# Design review: a nanobody against a DUF1653 protein

The target was a DUF1653 domain-containing protein from a Candidatus Saccharibacteria bacterium: MNENPSYVECRERLFRAGRAVPVGSVWRHYKGSLYLIEGINLDSTAFEPRIGYRPTEQRGVSFSRLMSEWFEVIPLESGRSVPRYIPADKPYSS

The starting binder was a 114-residue nanobody (VHH): QVQLVESGGGLVQVGGSLRLSCVVSGSYFERAIMGWYRQAPGKRREMVADIVPVDITKYAGSVKGRFTISRDNAKKTSYLQMNNVKPEDTGVYYCRLLYTEEYWGQGTQVTVSS

This is the structural model for those sequences.
């Protein structure tokens, strides 16, 4: 049994997602590629936010990824873990 | 500078409950992935629970249904509610903040006694 969220709840989910992953911001994939955030939508089946994005150097291409996948923690062979994406406009912490 | 301070550890009877807290000072809390990890003597540190922005959660199979991770953005605090604890839950519990890099607390000991 699946109960759809109200439009008030939908707007709240989108607002919170936009605070975490602002439209217009640039993010770095852990392999180095840069992506521009173009929009945020709700997945119409799960009502989870989806991040719409494109490579910064490629216009006319648009991808989407669930918020849970955007924030996936990637284990490296070194034993460290890194986020799949980090904001490119933030300095690296030492 | 980001600092994480865990509290709430201690001795707990098998089947009992305990709530761990992690207070974060500094930046990043609302936009970070918060997590709880644990390490038993002689074992690797393992994931217990993660919570991402918009409060999507992930749990290790061994704790699912018994433990609940939550966060309070106003207090910059992450919680781990541990219910129905078992002897294998014994270990040092670490709070983790992951934003551009990982930040770890010093850990709090949880000991489950029969």
């Amino acid at each position: 049994m699946n109960e759809n969220p109200s439009y008030v709840e939908c707007r709240e989910r989108l607002f919170r997602a936009g605070r975490a992953v602002p439209v217009g911001s640039v993010w770095r994939h852990y392999k180095g590629s840069l992506y521009l955030i173009e929009g945020i939508n709700l997945d119409s089946t799960a009502f989870e936010p989806r991040i719409g994005y494109r490579p910064t150097e490629q216009r006319g291409v648009s991808f989407s990824r669930l918020m849970s996948e955007w924030f996936e923690v990637i284990p490296l062979e070194s034993g460290r873990s890194v986020p799949r994406y980090i904001p490119a406009d933030k300095p690296y912490s030492s | 500078q980001v600092q994480l301070v865990e509290s709430g550890g201690g001795l707990v009877q098998v089947g009992g409950s305990l709530r761990l807290s992690c207070v974060v000072s500094g930046s990043y809390f609302e936009r970070a992935i918060m997590g709880w990890y644990r390490q038993a003597p002689g074992k690797r540190r393992e994931m217990v629970a993660d919570i991402v922005p918009v409060d999507i959660t992930k749990y290790a199979g061994s704790v699912k249904g018994r433990f609940t991770i939550s966060r309070d953005n106003a207090k910059k605090t992450s919680y781990l509610q541990m219910n129905n604890v078992k002897p294998e839950d014994t270990g040092v519990y670490y709070c983790r903040l992951l934003y551009t890099e990982e930040y770890w607390g010093q850990g709090t000991q949880v000991t489950v006694s029969s």

The site centred on target F71, V73, V82 and P83, a nonpolar patch covered by binder I33 (CDR1), V52 and P53 (CDR2), and L98 (CDR3). On one flank, CDR2 met target R16, A17, E48 and M67; on the other, CDR3 reached target S81, K90 and S93.

Numbering is sequential along each chain and follows no antibody scheme. All structures and binding effects here were computed, not measured, and should be read as predictions. Each trial edited the best design so far, called the parent.

## Trial 1: D50→N and L98→I

Binder D50, in CDR2, grazed target V73, while L98 rested against target V73, V82 and P83. Relative to the parent, the pair made an equivalent predicted binder and was not kept.

N50 still grazed V73. I98 held V73 and P83 but lost V82, and binder R96 gained a hydrogen bond to the backbone of target S81. That gain may have offset the loss.

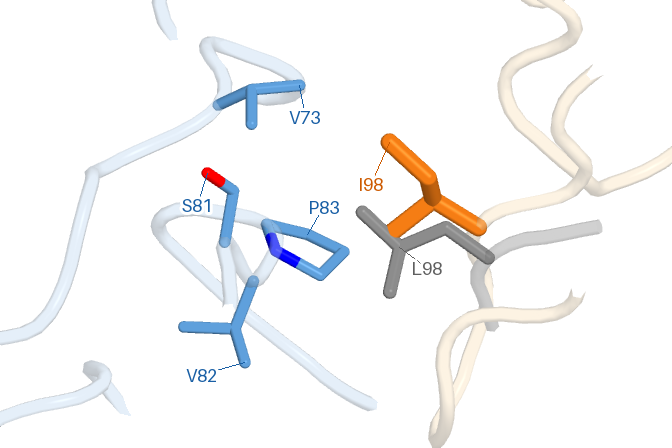
L98→I beside target V73, S81, V82 and P83, with the old side chain gray, the new one orange and target residues blue. Throughout, dashed lines are the polar contacts of just the one model drawn; the text follows the consensus of the predictions, so the two can differ.

## Trial 2: Y28→Q

Binder Y28, in CDR1, had no lasting contact with the target. Variant and parent were predicted to bind about the same, so the parent stayed.

Q28 found no steady partner either, suggesting that this position lay outside the working interface.

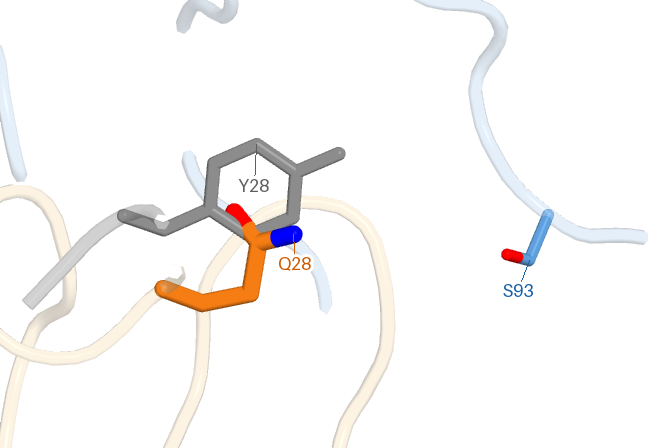
Y28→Q, shown with target S93.

## Trial 3: I33→R

Binder I33 lay against target F71 and V73. The arginine form was predicted to perform far worse than the parent and was dropped.

No reliable binding pose emerged. A long, charged side chain probably could not shed its water cheaply against this nonpolar patch.

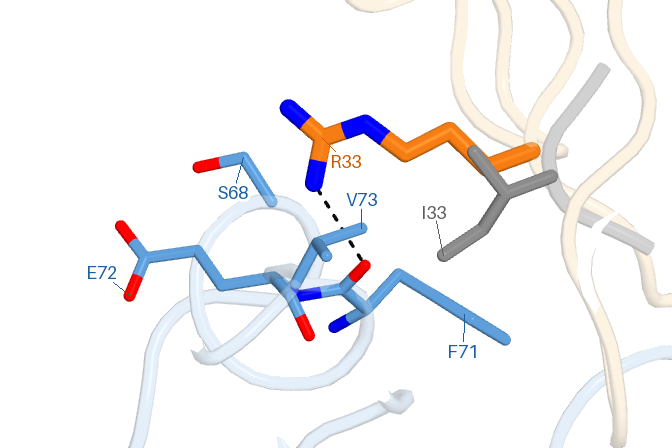
I33→R with target S68, F71, E72 and V73.

## Trial 4: T100→V

Binder T100, in CDR3, only brushed target I86, K90, P91 and S93. In silico, the variant's affinity improved over the parent's, and it became the new parent.

V100 sat more firmly against I86 and K90. Exchanging a hydroxyl for a methyl preserved the shape and likely suited the isoleucine and the hydrocarbon stem of the lysine.

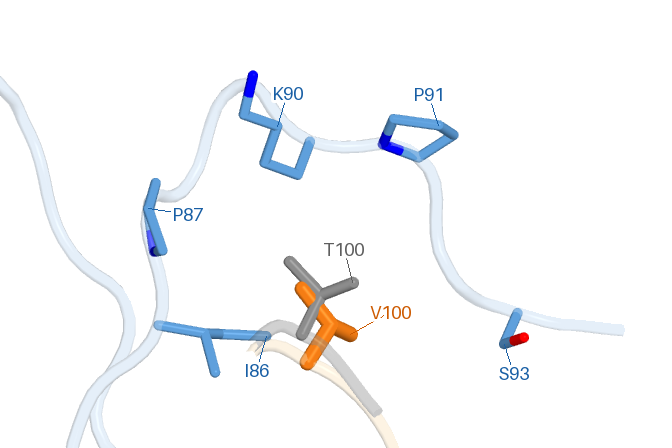
T100→V with target I86, P87, K90, P91 and S93.

## Trial 5: I33→Y and E101→D

Binder I33 covered target F71 and V73, and E101, in CDR3, lightly touched target R80 and S93. The prediction read as a large loss in affinity, and neither edit was kept.

The complex could not be modelled with confidence. Tyrosine may have crowded the central patch, though the shorter acid at 101 was never tested separately.

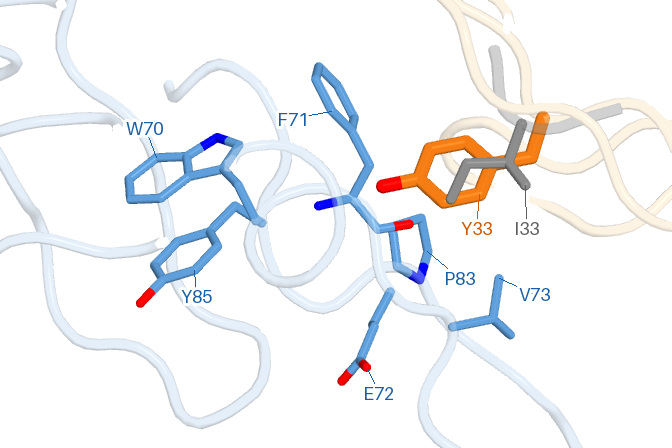
I33→Y with target W70, F71, E72, V73, P83 and Y85.

## Trial 6: E30→K and V100→M

In the parent, CDR1 residue E30 formed a salt bridge with target R19, and binder V100 leaned on target I86 and K90. The computed change in binding was a large decrease, so the parent stood.

The variant had no dependable pose. Lysine would turn an attraction to R19 into repulsion, and methionine might be too long for its spot; either could have been responsible.

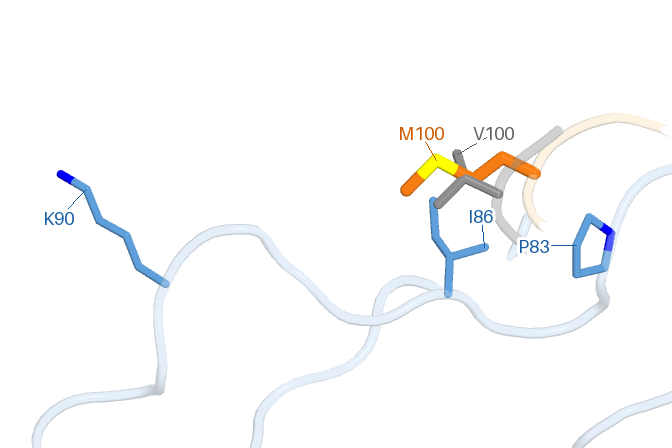
V100→M with target P83, I86 and K90.

## Trial 7: Y28→D, R31→M and V54→G

Binder Y28 had no steady partner, and R31, also in CDR1, skimmed target R19 and F71. V54, in CDR2, contacted target R16, A17, P49 and M67. Together the edits made a better predicted binder than the parent, and all three were carried forward.

D28 remained unengaged, M31 settled against target W27, and G54 only grazed target R16, A20 and M67. Binder I33 gained target P83 and L98 gained target S81, while binder P53 lost target A20. Removing a positive charge near basic target residues and trimming CDR2 may have improved the central fit, but no single edit could be credited.

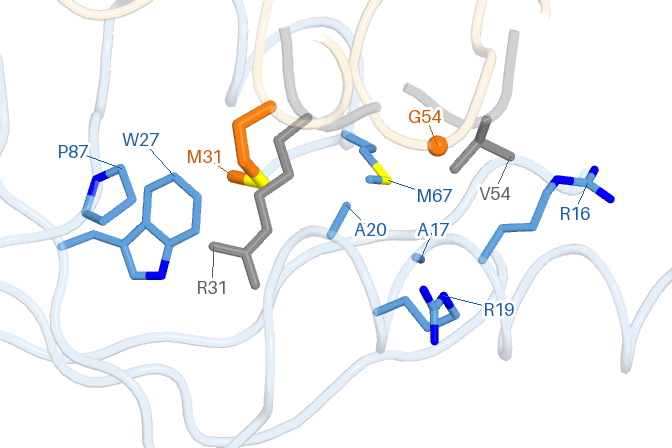
V54→G and R31→M with target R16, A17, R19, A20, W27, M67 and P87.

## Trial 8: L98→Q and E102→Q

Binder L98 spanned target V73, S81, V82 and P83, while E102, further along CDR3, brushed target R80 and S81. The variant was predicted to bind far more weakly than the parent and was discarded.

Q98 retained only V73, and Q102 grazed S81. Binder I33 lost target P83, and V100 exchanged target K90 for Y92. A polar amide was probably a poor substitute for leucine on this nonpolar surface.

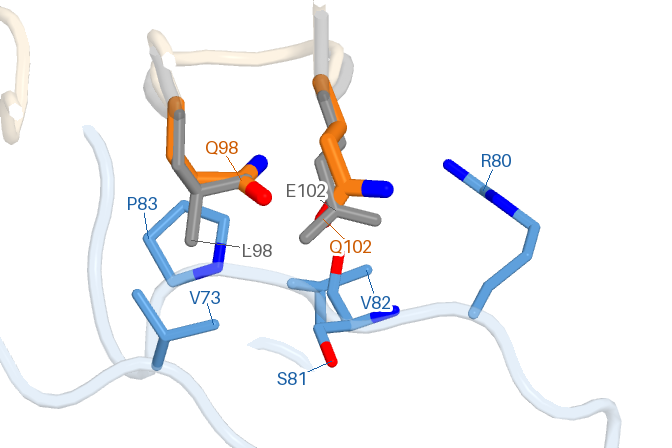
L98→Q and E102→Q with target V73, R80, S81, V82 and P83.

## Trial 9: L98→F and V100→A

Binder L98 sat among target V73, S81, V82 and P83, and V100 touched target K90. This form performed far worse than the parent in the prediction and was set aside.

No trustworthy pose was found. The ring may have been too bulky at 98, and alanine offered less surface at 100.

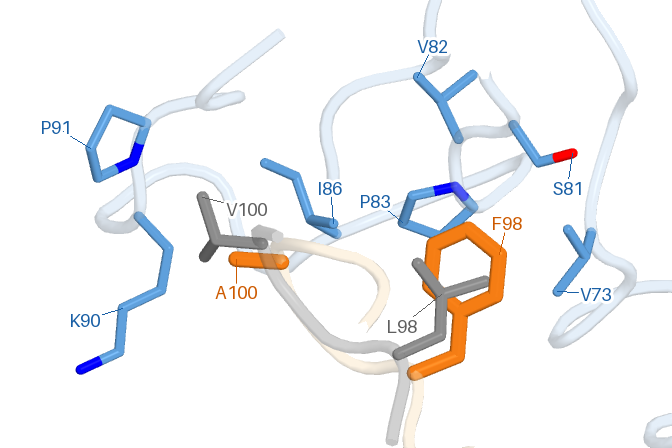
L98→F and V100→A with target V73, S81, V82, P83, I86, K90 and P91.

## Trial 10: I33→L, P53→L and L98→R

Binder I33 contacted target F71, V73 and P83; P53 met target F71; and L98 covered target V73 and S81 through P83. Computed affinity declined relative to the parent, which was retained.

The nanobody adopted a different pose. L33 lay against target S68 and F71, L53 met target R13, R16, P49 and M67, and R98 formed a salt bridge with target E72. These contacts apparently did not repay the loss of the original nonpolar fit.

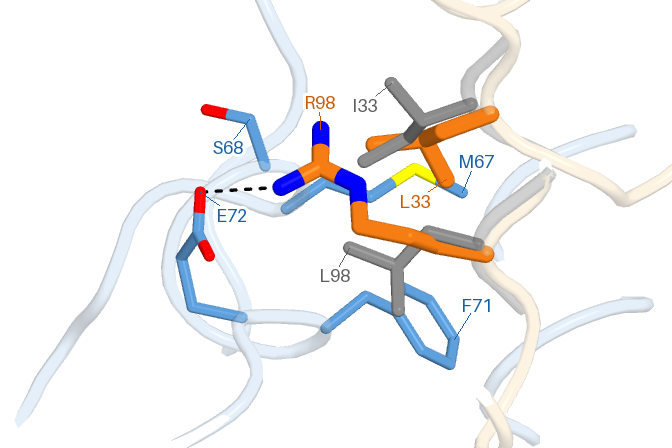
L98→R and I33→L with target M67, S68, F71 and E72, the old binder laid onto the new pose.

## Trial 11: L98→V

This edit shortened the binder side chain that reached target V73, S81, V82 and P83. The prediction pointed to a loss in affinity, and leucine stayed.

V98 held only V73 and P83. Binder I33 lost target P83, and V100 moved from target K90 to Y92. Nonpolar character alone seemed insufficient; the position probably needed leucine's reach too.

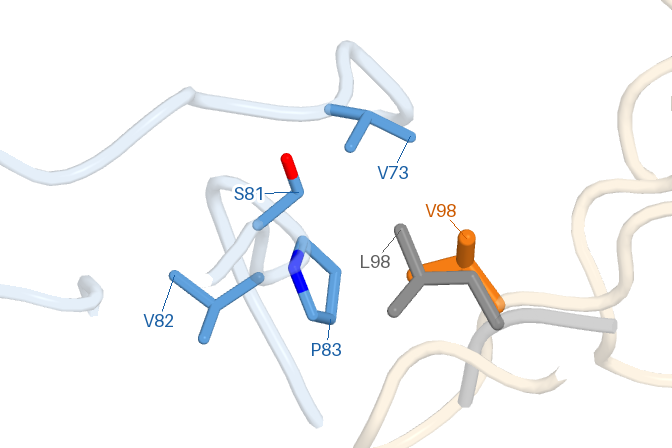
L98→V with target V73, S81, V82 and P83.

## Trial 12: I33→L and G54→I

Binder I33 touched target F71, V73 and P83, while G54 skimmed target R16, A20 and M67. Predicted binding showed a large decrease from the parent, and the pair was rejected.

L33 kept only F71, and binder Y99 lost target P87. I54 contacted target R16, A17, P49 and M67, as valine once had. Leucine's different branching may have weakened the central fit, or bulk at 54 may have shifted the binder.

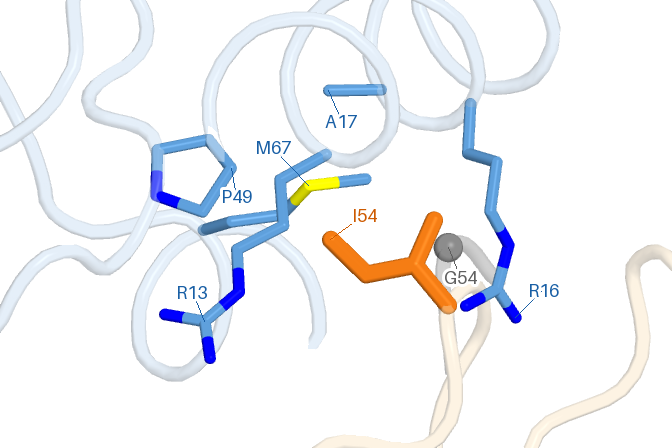
G54→I with target R13, R16, A17, P49 and M67.

## Trial 13: D28→Y and V100→T

Both edits restored starting residues. Binder D28 had no stable contact, and V100 rested on target K90. The result was predicted to be about as good a binder as the parent, which stayed.

Y28 brushed K90. T100 kept the K90 contact and added backbone hydrogen bonds with target S93. These may explain why valine's earlier advantage did not show here.

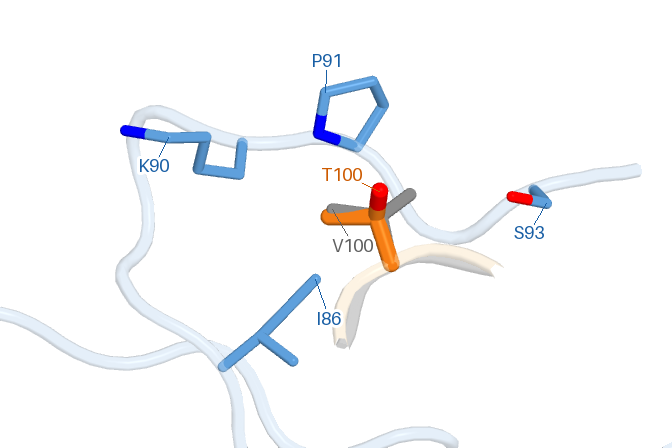
V100→T with target I86, K90, P91 and S93.

## Trial 14: L98→Y

Binder L98 nestled against target V73 and S81 through P83. The tyrosine variant was predicted to bind much more weakly than the parent and was dropped.

It could not be placed confidently on the target. This single edit supported the inference that a large, rigid ring did not fit at 98.

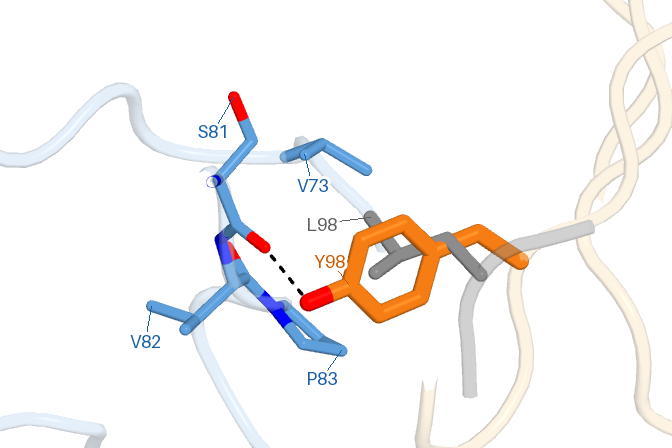
L98→Y with target V73, S81, V82 and P83.

## Trial 15: L98→A and E102→P

Binder L98 bridged target V73 and S81 through P83, and E102 lightly met target R80 and S81. The modelled form performed far worse than the parent and was not kept.

No convincing pose resulted. Alanine probably left the patch uncovered, while proline may have distorted the base of CDR3.

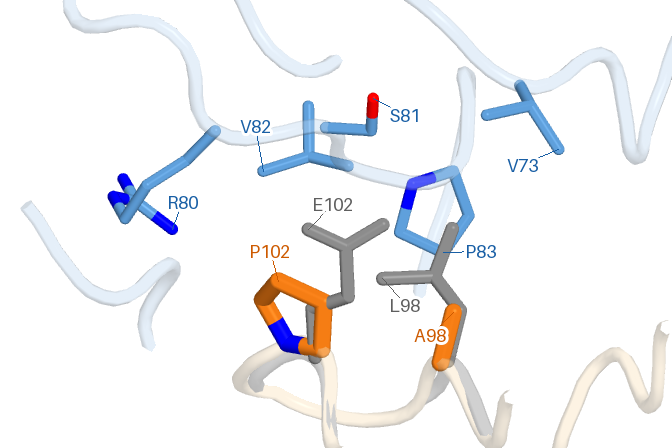
L98→A and E102→P with target V73, R80, S81, V82 and P83, the variant laid onto the parent's pose.

## Trial 16: R96→E

Binder R96, at the start of CDR3, made only glancing contact with target V73. In silico, affinity fell far below that of the parent, so arginine stayed.

The variant had no reliable pose, which so slight a contact did not explain. The arginine may have supported the loop's shape or local charge balance.

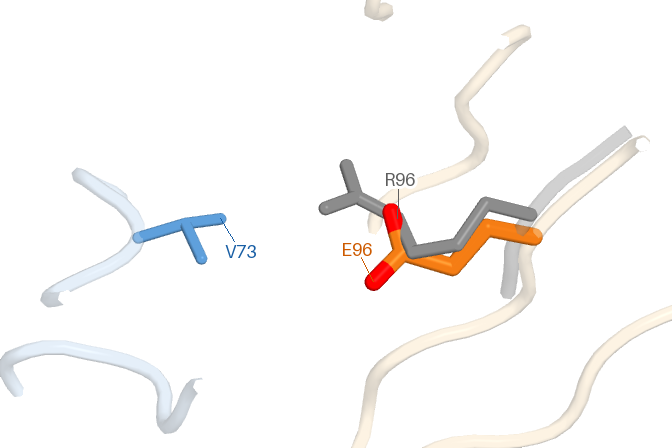
R96→E with target V73.

## Trial 17: P53→Y and G54→V

Binder P53 lay on target F71, and G54 grazed target R16, A20 and M67. The expected effect was a large loss in affinity, and the parent was retained.

The pose changed. Y53 hydrogen-bonded to the backbone of target R13 and A17 and leaned on target R16 and P49, while V54 had no steady partner. Since earlier parents had accommodated V54, replacing the compact, rigid proline was the likelier cause.

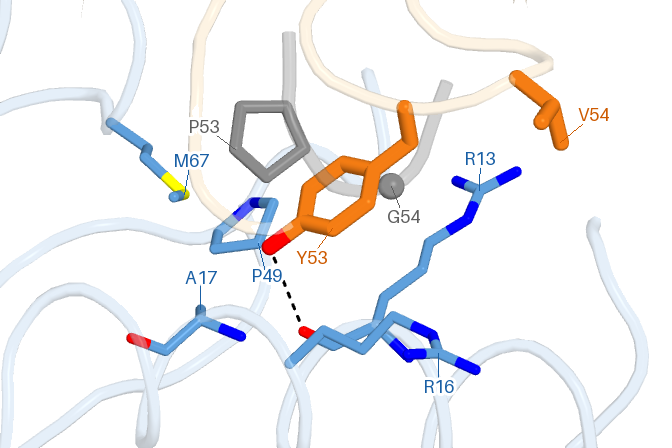
P53→Y and G54→V with target R13, R16, A17, P49 and M67, the old binder laid onto the new pose.

## Trial 18: I56→F and V100→I

Binder I56, in CDR2, contacted target E48 and M67, and V100 touched target K90. The predicted change in binding was an increase, and the variant became the parent.

F56 kept both partners and added target R13, A17 and P49. I100 left K90 to rest against target S93, with a backbone hydrogen bond to it. Binder G54 gained a backbone hydrogen bond to target R16, while Y99 lost target P87. The ring plausibly covered surface beyond isoleucine's reach, although neither edit was tested alone.

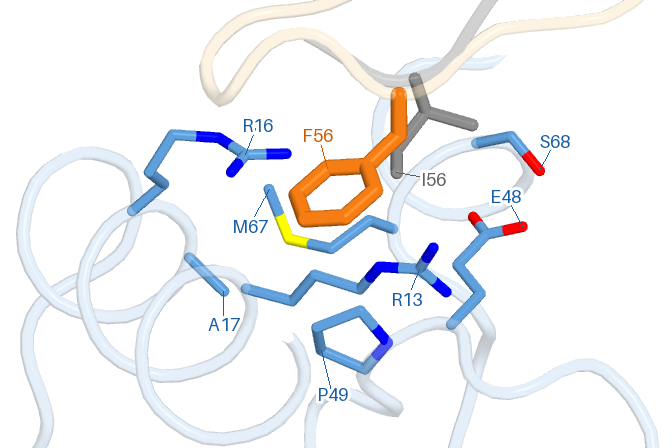
I56→F with target R13, R16, A17, E48, P49, M67 and S68.

## Trial 19: F56→L, L98→S and E102→S

Binder F56 covered target R13, A17, E48, P49 and M67. L98 held target V73 and S81 through P83, and E102 brushed target R80 and S81. Relative to the parent, the edits made a far poorer predicted binder and were discarded.

L56 touched target E48, M67 and S68, and S98 kept only V73. S102 lay against S81 and hydrogen-bonded to its backbone, but binder I100 lost its bond to target S93. The new polar contacts apparently could not replace the lost nonpolar coverage.

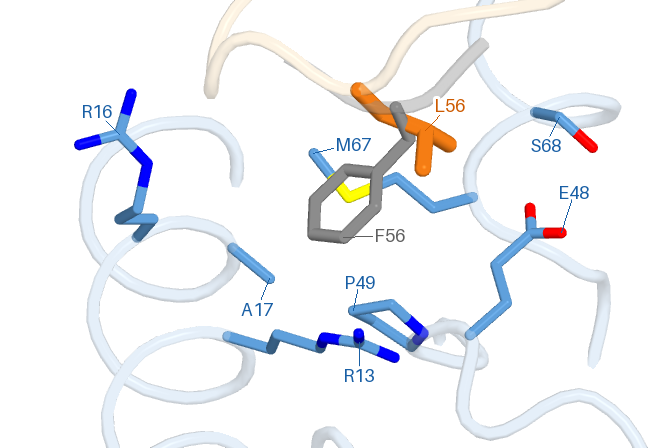
F56→L with target R13, R16, A17, E48, P49, M67 and S68.

## Final design: Y28→D, R31→M, V54→G, I56→F and T100→I

The best design came from trial 18: QVQLVESGGGLVQVGGSLRLSCVVSGSDFEMAIMGWYRQAPGKRREMVADIVPGDFTKYAGSVKGRFTISRDNAKKTSYLQMNNVKPEDTGVYYCRLLYIEEYWGQGTQVTVSS

It was predicted to bind far better than the start, with moderate confidence in the modelled interface.

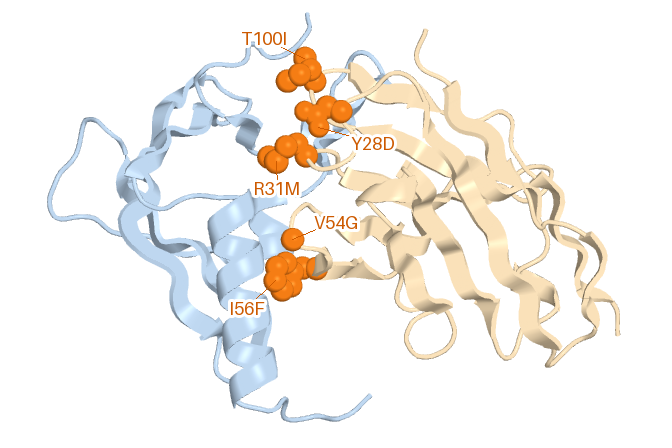
The final complex, with the target pale blue, the binder pale orange and side chains that differ from the start as orange spheres.

## What this target wants from a binder

The predictions favored closely fitted aliphatic side chains at the centre: binder I33 against target F71, V73 and P83, and binder L98 against target V73 and S81 through P83. Only isoleucine, alongside D50→N, replaced L98 without a predicted loss. Binder V52 and P53 completed the cover of target F71, and R96 rested on target V73.

On the flanks, they favored an aromatic ring at binder 56 over target P49 and M67, and glycine at 54, its backbone bonded to target R16. Both arrived with other edits, as did the uncharged M31. Binder 100 suited a β-branched side chain, with valine or isoleucine in the improved designs and threonine tolerated.

They argued against small, polar, charged or aromatic residues at binder 98 and against charge reversal at R96. Every variant that replaced binder I33, P53 or E30 also lost predicted affinity, though among these only I33→R was tested alone. New hydrogen bonds or salt bridges did not make up for giving away most of the central nonpolar fit.